Researcher: The target is a cation-translocating P-type ATPase from Actinomycetota, possibly just one domain of it: MPATETVRLDVEGMTCASCASRIERVLGKQDGVSEAVINYATGDAKVVFDPDLTGIGSLAEAVDKIGYGIRATEEHPAVPDAEVR

The starting binder is a nanobody, numbered sequentially like the target: QVQLVESGGGLVQPGRSLRLSCAASGYRISLYNVAWYRQAPGKQRELVASISDRGRTDYADSVKGRFTISRDNGKNTVYLQMNSLKPEDTAVYYCNVIYTDYWGQGTQVTVSS

Co-folded model of the target and the binder:
Amino acid sequence: MPATETVRLDVEGMTCASCASRIERVLGKQDGVSEAVINYATGDAKVVFDPDLTGIGSLAEAVDKIGYGIRATEEHPAVPDAEVR
Amino acid sequence: QVQLVESGGGLVQPGRSLRLSCAASGYRISLYNVAWYRQAPGKQRELVASISDRGRTDYADSVKGRFTISRDNGKNTVYLQMNSLKPEDTAVYYCNVIYTDYWGQGTQVTVSS
């Protein structure tokens, strides 16, 4: 069945720790997302998702719509996390 | 590194059509929102069309009804069909994976009578 993918994103505009929780909730509501974790201190986000159900563009757009910036910090999301990456 | 190769540009007369291709390697471009931008000499780069990872499209007002963006996931390629070309469409056309700094090399489109 579908493999999951992991992407690392940089989140901008967070002004409080509860912002991270809100972003995690929004990302977690996306169909196909199994994990969304935001590190408020660094702005790093880790999202694990099913690429048949959603994509990085849709995830980033969801965050943008609630008022936060998002950028990919890694450019190689196409390979499942099966090795060092 | 994302590798994006644009093709399909050229010199055409007004009213003609061209189809641009943006072929990606190194990862699945279908996971991202992809945009075509263009930049004419001395002008700022402007958004022309975009397609989301879910297939939703959006167009600049200046090209609505004339340009169509599409995606072929099996070929890892995004296309821009440009109909009814005008001299004002003359520019270098770039594809870009949105939320990244990676751009293709660009393909020149020149529309001249």

Where does it sit?

Modeller: Every structure and effect here is computed, with no lab measurement behind it. The site centres on the target helix beginning at Ile56, the loop leading into it, and the nearby Ile70 to Ala72 stretch. All three binder CDR loops make contact. Each step alters the template, meaning the best binder so far.

Researcher: What does aspartate 53 to arginine do to predicted binding?

Modeller: Decline, and a large one. In CDR2, Asp53 hydrogen-bonds to the backbone of target Gly55, Gly57 and Ser58, and to the Ser58 side chain. A short, negative side chain suits the exposed backbone amides at a helix's start, so long, positive arginine probably fits badly. The variant has no reliable placement.

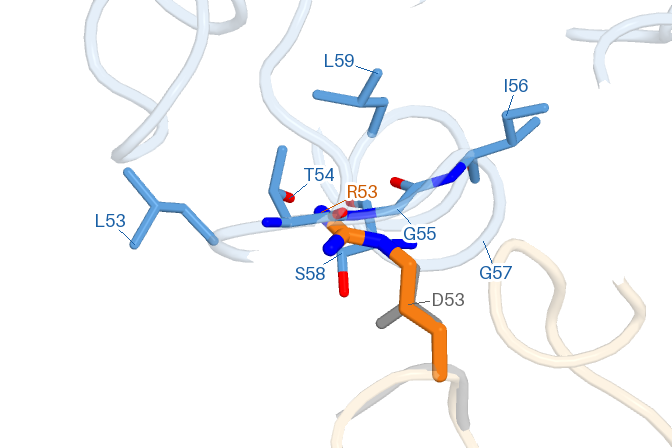
Aspartate 53 to arginine is overlaid on the template's pose, with the old side chain gray, the new one orange, and target residues including Gly55, Gly57 and Ser58 blue. The close-ups each come from a single predicted structure, whose polar contacts are dashed; a bond that most other predictions lack is treated as absent in the text.

Researcher: Is tyrosine 27 to phenylalanine, with tyrosine 99 to tryptophan, worse than the template?

Modeller: No, predicted binding is comparable, so the template stays. Binder position 27 only loses a glancing touch on target Glu75. In CDR3, Trp99 keeps tyrosine's packing against target Ala60 and Ile70 and its backbone bond to Ala72. It also reaches target Asp64, with no evident net benefit.

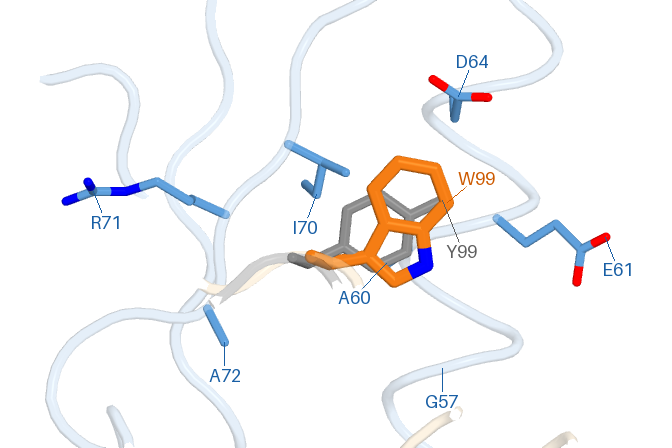
Tyrosine 99 to tryptophan is shown beside target Ala60, Asp64, Ile70 and Ala72.

Researcher: Would arginine 28 to histidine, aspartate 53 to histidine and tyrosine 99 to phenylalanine be a step backward?

Modeller: Yes, predicted binding worsens sharply. The binder likely loses Arg28's salt bridge to target Glu5 and Asp53's hydrogen bonds, but the new contacts are uncertain, and no single replacement can be blamed.

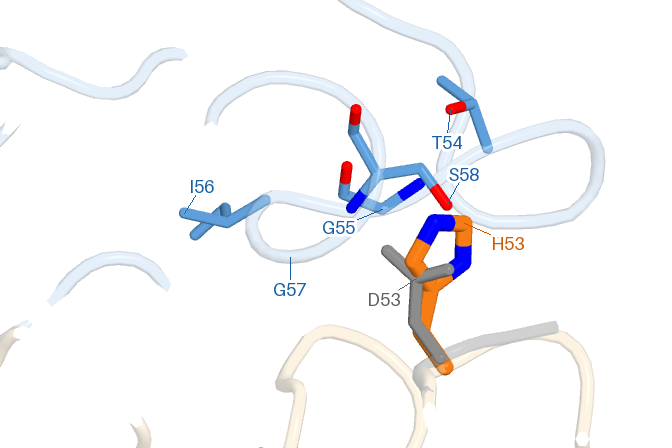
Aspartate 53 to histidine is overlaid on the template's pose near target Gly55, Gly57 and Ser58.

Researcher: Should I worry about leucine 31 to histidine with arginine 54 to leucine?

Modeller: Yes, binding is predicted to be far weaker, with no dependable pose. Binder Leu31 rests against target Pro51 and Ile56 while its backbone bonds to those of Ile56 and Gly57. Polar histidine may suit that greasy spot poorly. Binder Arg54 only grazes the target, though its replacement could contribute.

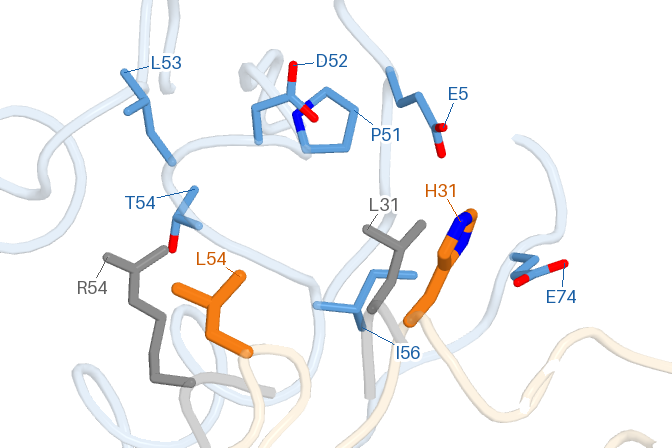
Leucine 31 to histidine and arginine 54 to leucine appear with target Pro51, Thr54 and Ile56.

Researcher: What consequence does valine 34 to methionine have?

Modeller: Predicted binding becomes stronger, and Met34 enters the template. Neither side chain at this CDR1 position holds a steady target contact, so contacts don't explain the gain. Methionine might alter the packing beneath the loop.

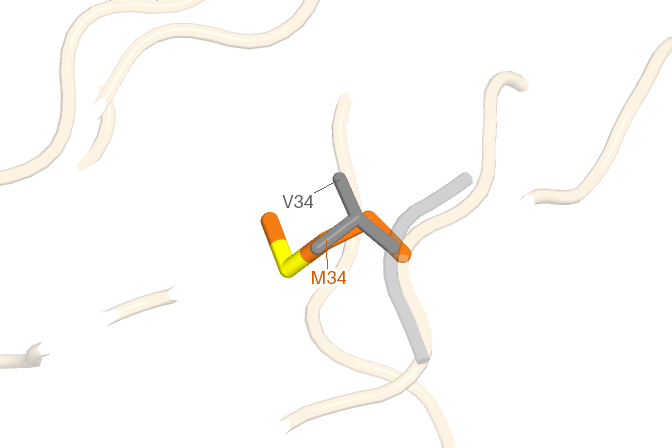
Valine 34 to methionine is shown, with no target residue near enough to draw.

Researcher: How would you sum up asparagine 33 to histidine, aspartate 53 to leucine and tyrosine 99 to asparagine?

Modeller: A large predicted decline, leaving the pose unresolved. Binder Asn33 bonds to target Gly57's backbone, and binder Tyr99 now lies across target Ala60, Glu61, Asp64 and Ile70. Asparagine probably covers less of that surface, and leucine cannot make aspartate's side-chain hydrogen bonds, but the effects aren't separable.

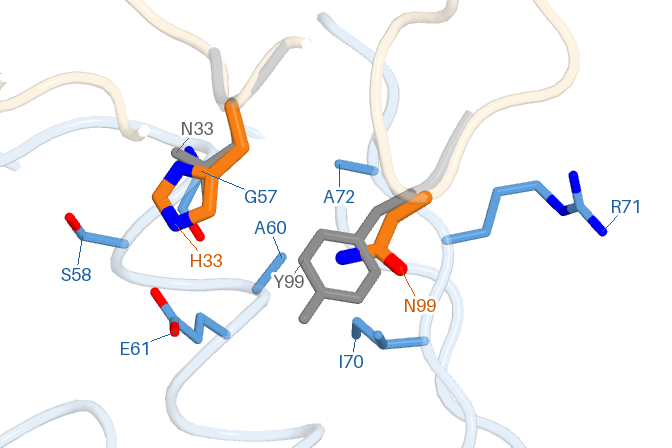
Tyrosine 99 to asparagine and asparagine 33 to histidine are overlaid on the template's pose near target Gly57, Ala60 and Ile70.

Researcher: Does combining tyrosine 27 to glutamate, arginine 28 to methionine and leucine 31 to asparagine give a worse binder?

Modeller: Yes, far worse in the prediction, with no trustworthy placement. Binder Tyr27 has no stable contact to lose. However, methionine lacks the charge to pair with target Glu5, and asparagine is a polar substitute against target Pro51 and Ile56. Either could matter.

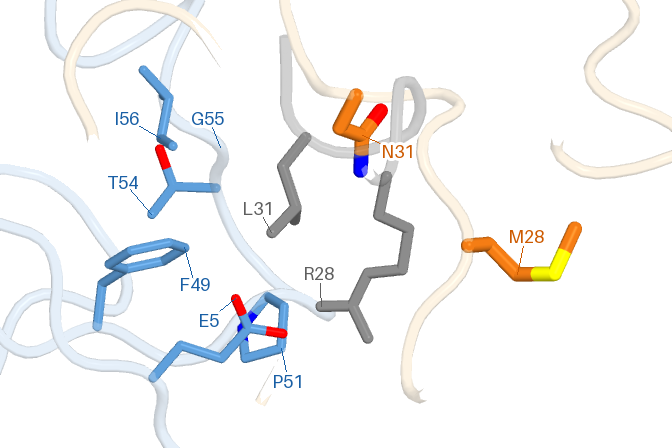
Leucine 31 to asparagine and arginine 28 to methionine appear with target Glu5, Pro51 and Ile56.

Researcher: Would tyrosine 32 to threonine with aspartate 53 to asparagine set the binder back?

Modeller: Yes, computed binding falls steeply, and the pose is uncertain. Threonine removes the CDR1 ring that leans on target Ile56. Asparagine keeps aspartate's shape but drops the charge that probably suits the helix's start. This step can't tell those losses apart.

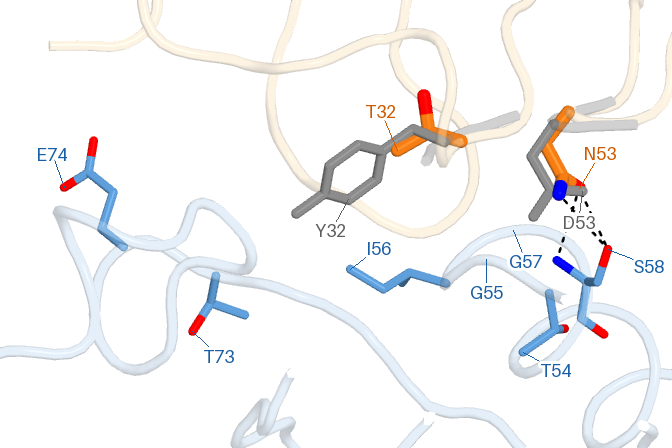
Aspartate 53 to asparagine and tyrosine 32 to threonine appear with target Gly55, Ile56 and Ser58.

Researcher: Is leucine 31 to glycine with aspartate 53 to leucine cause for concern?

Modeller: Yes, binding is predicted to worsen greatly. No clear pose emerges, but glycine has no side chain to lay against target Pro51 and Ile56, and leucine offers no polar group to target Ser58. Both neighbouring holds plausibly suffer.

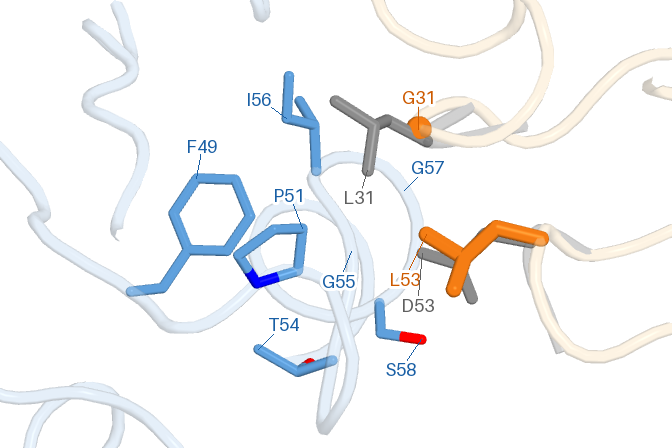
Aspartate 53 to leucine and leucine 31 to glycine are overlaid on the template's pose near target Pro51, Ile56 and Ser58.

Researcher: What follows from tyrosine 27 to phenylalanine with asparagine 33 to histidine?

Modeller: Predicted binding becomes much stronger, and both join the template. Binder His33 keeps asparagine's contacts with target Gly57, adds packing against Ser58 and hydrogen-bonds to Glu61, although binder Asp53 stops packing against Gly57. Binder Phe27 merely brushes target Glu75. Histidine's longer reach is the likelier explanation, but it isn't tested alone. Its earlier poor showing may reflect the accompanying replacements.

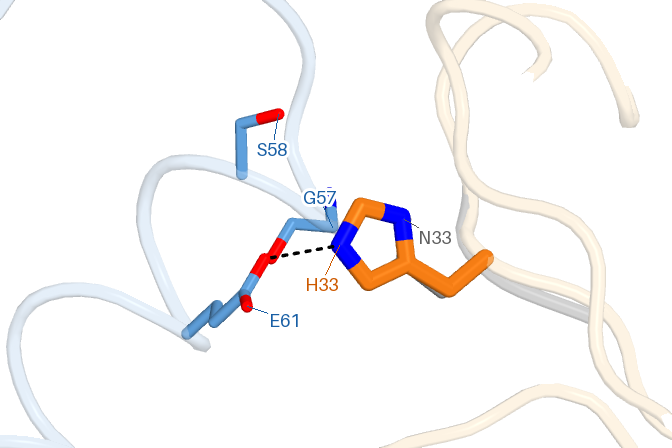
Asparagine 33 to histidine is shown with target Gly57, Ser58 and Glu61.

Researcher: Briefly, what's the effect of tyrosine 32 to aspartate?

Modeller: A steep predicted decline, without a credible pose. The template's Tyr32 sits against target Ile56 and Glu75. Aspartate probably sacrifices hydrophobic contact with the first while bringing a like charge near the second.

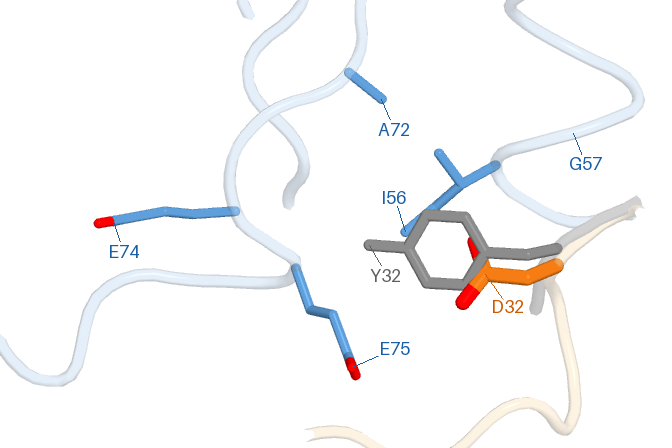
Tyrosine 32 to aspartate is overlaid on the template's pose near target Ile56, Glu74 and Glu75.

Researcher: Is serine 30 to arginine, with arginine 54 to glutamate and threonine 100 to phenylalanine, worse than the template?

Modeller: No, it's predicted to bind better, and all three carry forward. Binder Thr100 packs only against target Ala72, whereas Phe100 also reaches Leu9, Ile56, Ala60, Ile70, Arg71 and Ala78, a mostly hydrophobic patch. Binder Arg30 gains a bond to target Pro51's backbone, while position 54 trades packing against target Thr54 for a faint touch on Ser58.

The pose shifts too. Binder Arg28 gains a salt bridge to target Glu83, and binder Tyr32 bonds to target Ala78's backbone. Binder Tyr99 loses its hydrogen bonds to target Asp64 and Ala72, and binder Asp101 its salt bridge to target Arg71. The new packing may outweigh those losses, but the gain belongs to the combination.

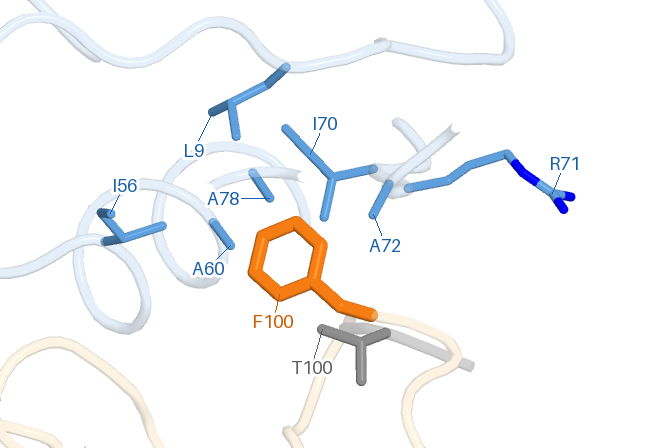
Threonine 100 to phenylalanine is shown among target Leu9, Ile56, Ala60, Ile70 and Ala72.

Researcher: Would phenylalanine 27 to leucine, phenylalanine 100 to leucine and tyrosine 102 to asparagine lose ground?

Modeller: Yes, modelled binding is far weaker, and the placement unreliable. Binder Phe27 hardly touches the target, but Phe100 covers the hydrophobic patch, and Tyr102 meets target Ala72 and bonds to Pro77's backbone. Shrinking both CDR3 side chains may loosen that fit.

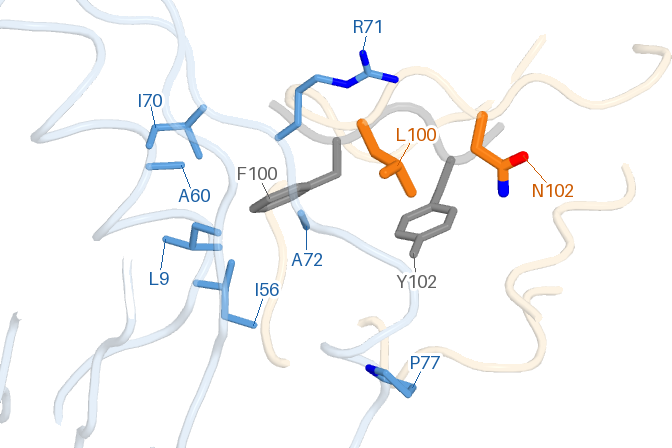
Phenylalanine 100 to leucine and tyrosine 102 to asparagine appear with target Ile70, Ala72 and Pro77.

Researcher: Should tyrosine 32 to glycine, tyrosine 99 to threonine and phenylalanine 100 to alanine worry me?

Modeller: Yes, binding is expected to drop sharply, with no settled pose. The binder gives up rings that cover target Ile56, the helix face from Ala60 to Asp64, and the hydrophobic patch. The smaller residues probably leave gaps, though their individual costs are unknown.

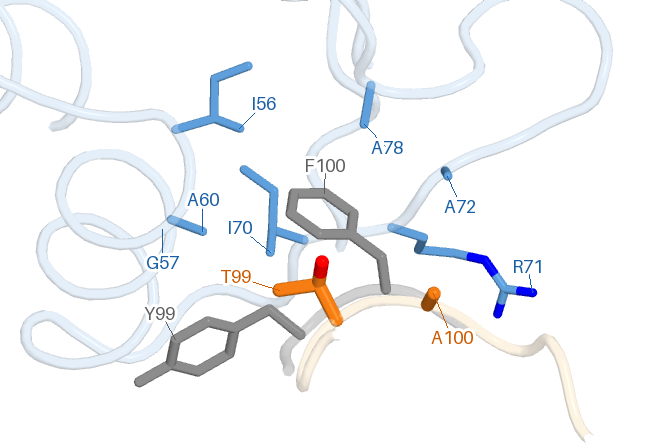
Phenylalanine 100 to alanine and tyrosine 99 to threonine are overlaid on the template's pose near target Ile56, Ala60 and Ile70.

Researcher: What does phenylalanine 100 to isoleucine do?

Modeller: Predicted binding becomes weaker. Of the ring's contacts, Ile100 retains only target Ile70, and a new contact between binder Leu31 and target Phe49 doesn't make up the difference. Hydrophobicity alone seems insufficient, as branched isoleucine lacks the ring's reach.

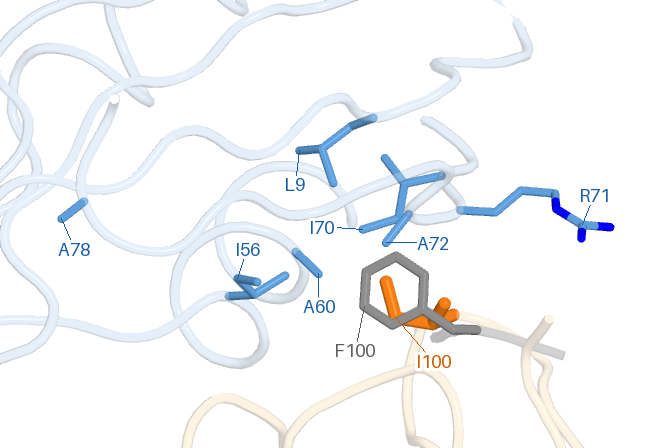
Phenylalanine 100 to isoleucine is shown with target Leu9, Ile56, Ile70 and Ala78.

Researcher: And your short verdict on tyrosine 32 to tryptophan?

Modeller: A large predicted decline. Binder Trp32 touches target Ile56 and Ala78 but loses tyrosine's bond to the Ala78 backbone. Binder Asp53 regains packing against target Gly57, yet binder His33, Phe100 and Tyr102 lose contacts with target Ser58, Ala78 and Pro77, respectively. The bulkier ring probably unsettles its neighbours.

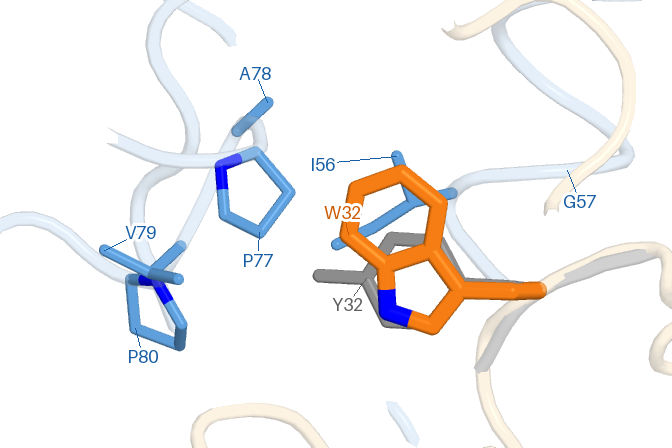
Tyrosine 32 to tryptophan is shown with target Ile56, Pro77 and Ala78.

Researcher: Which design comes out best?

Modeller: The template carrying Phe27, Arg30, His33, Met34, Glu54 and Phe100. It has a confidently modelled interface and is predicted to bind far better than the start: QVQLVESGGGLVQPGRSLRLSCAASGFRIRLYHMAWYRQAPGKQRELVASISDEGRTDYADSVKGRFTISRDNGKNTVYLQMNSLKPEDTAVYYCNVIYFDYWGQGTQVTVSS

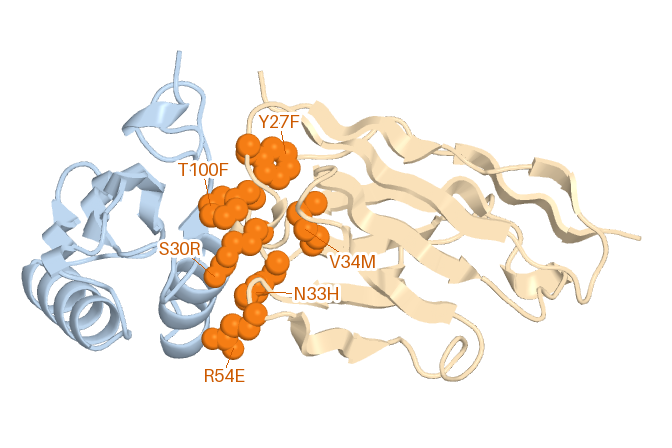
The whole final complex shows the target in pale blue and the binder in pale orange, with side chains that differ from the start as orange spheres.

Researcher: What does this target want from a binder?

Modeller: The predictions favor polar contacts at the start of its helix, flanked by close hydrophobic packing. On the binder, that means short, acidic Asp53 beside target Ser58, His33 bonding to target Gly57 and Glu61, and nonpolar Leu31 against target Pro51 and Ile56. They favor tyrosine at 32, phenylalanine at 100 for the hydrophobic patch, and an aromatic ring at 99, where tryptophan appears tolerated. The best design also pairs binder Arg28 with target Glu5 and Glu83, and binder Arg56 with target Glu61.

The clearest things to avoid in the binder are arginine at 53, aspartate or tryptophan at 32, and isoleucine at 100, each tested alone. Methionine at 34 is favored despite having no steady target contact. The preferences at 28, 31, 33 and 99 rest on combined replacements and are less certain.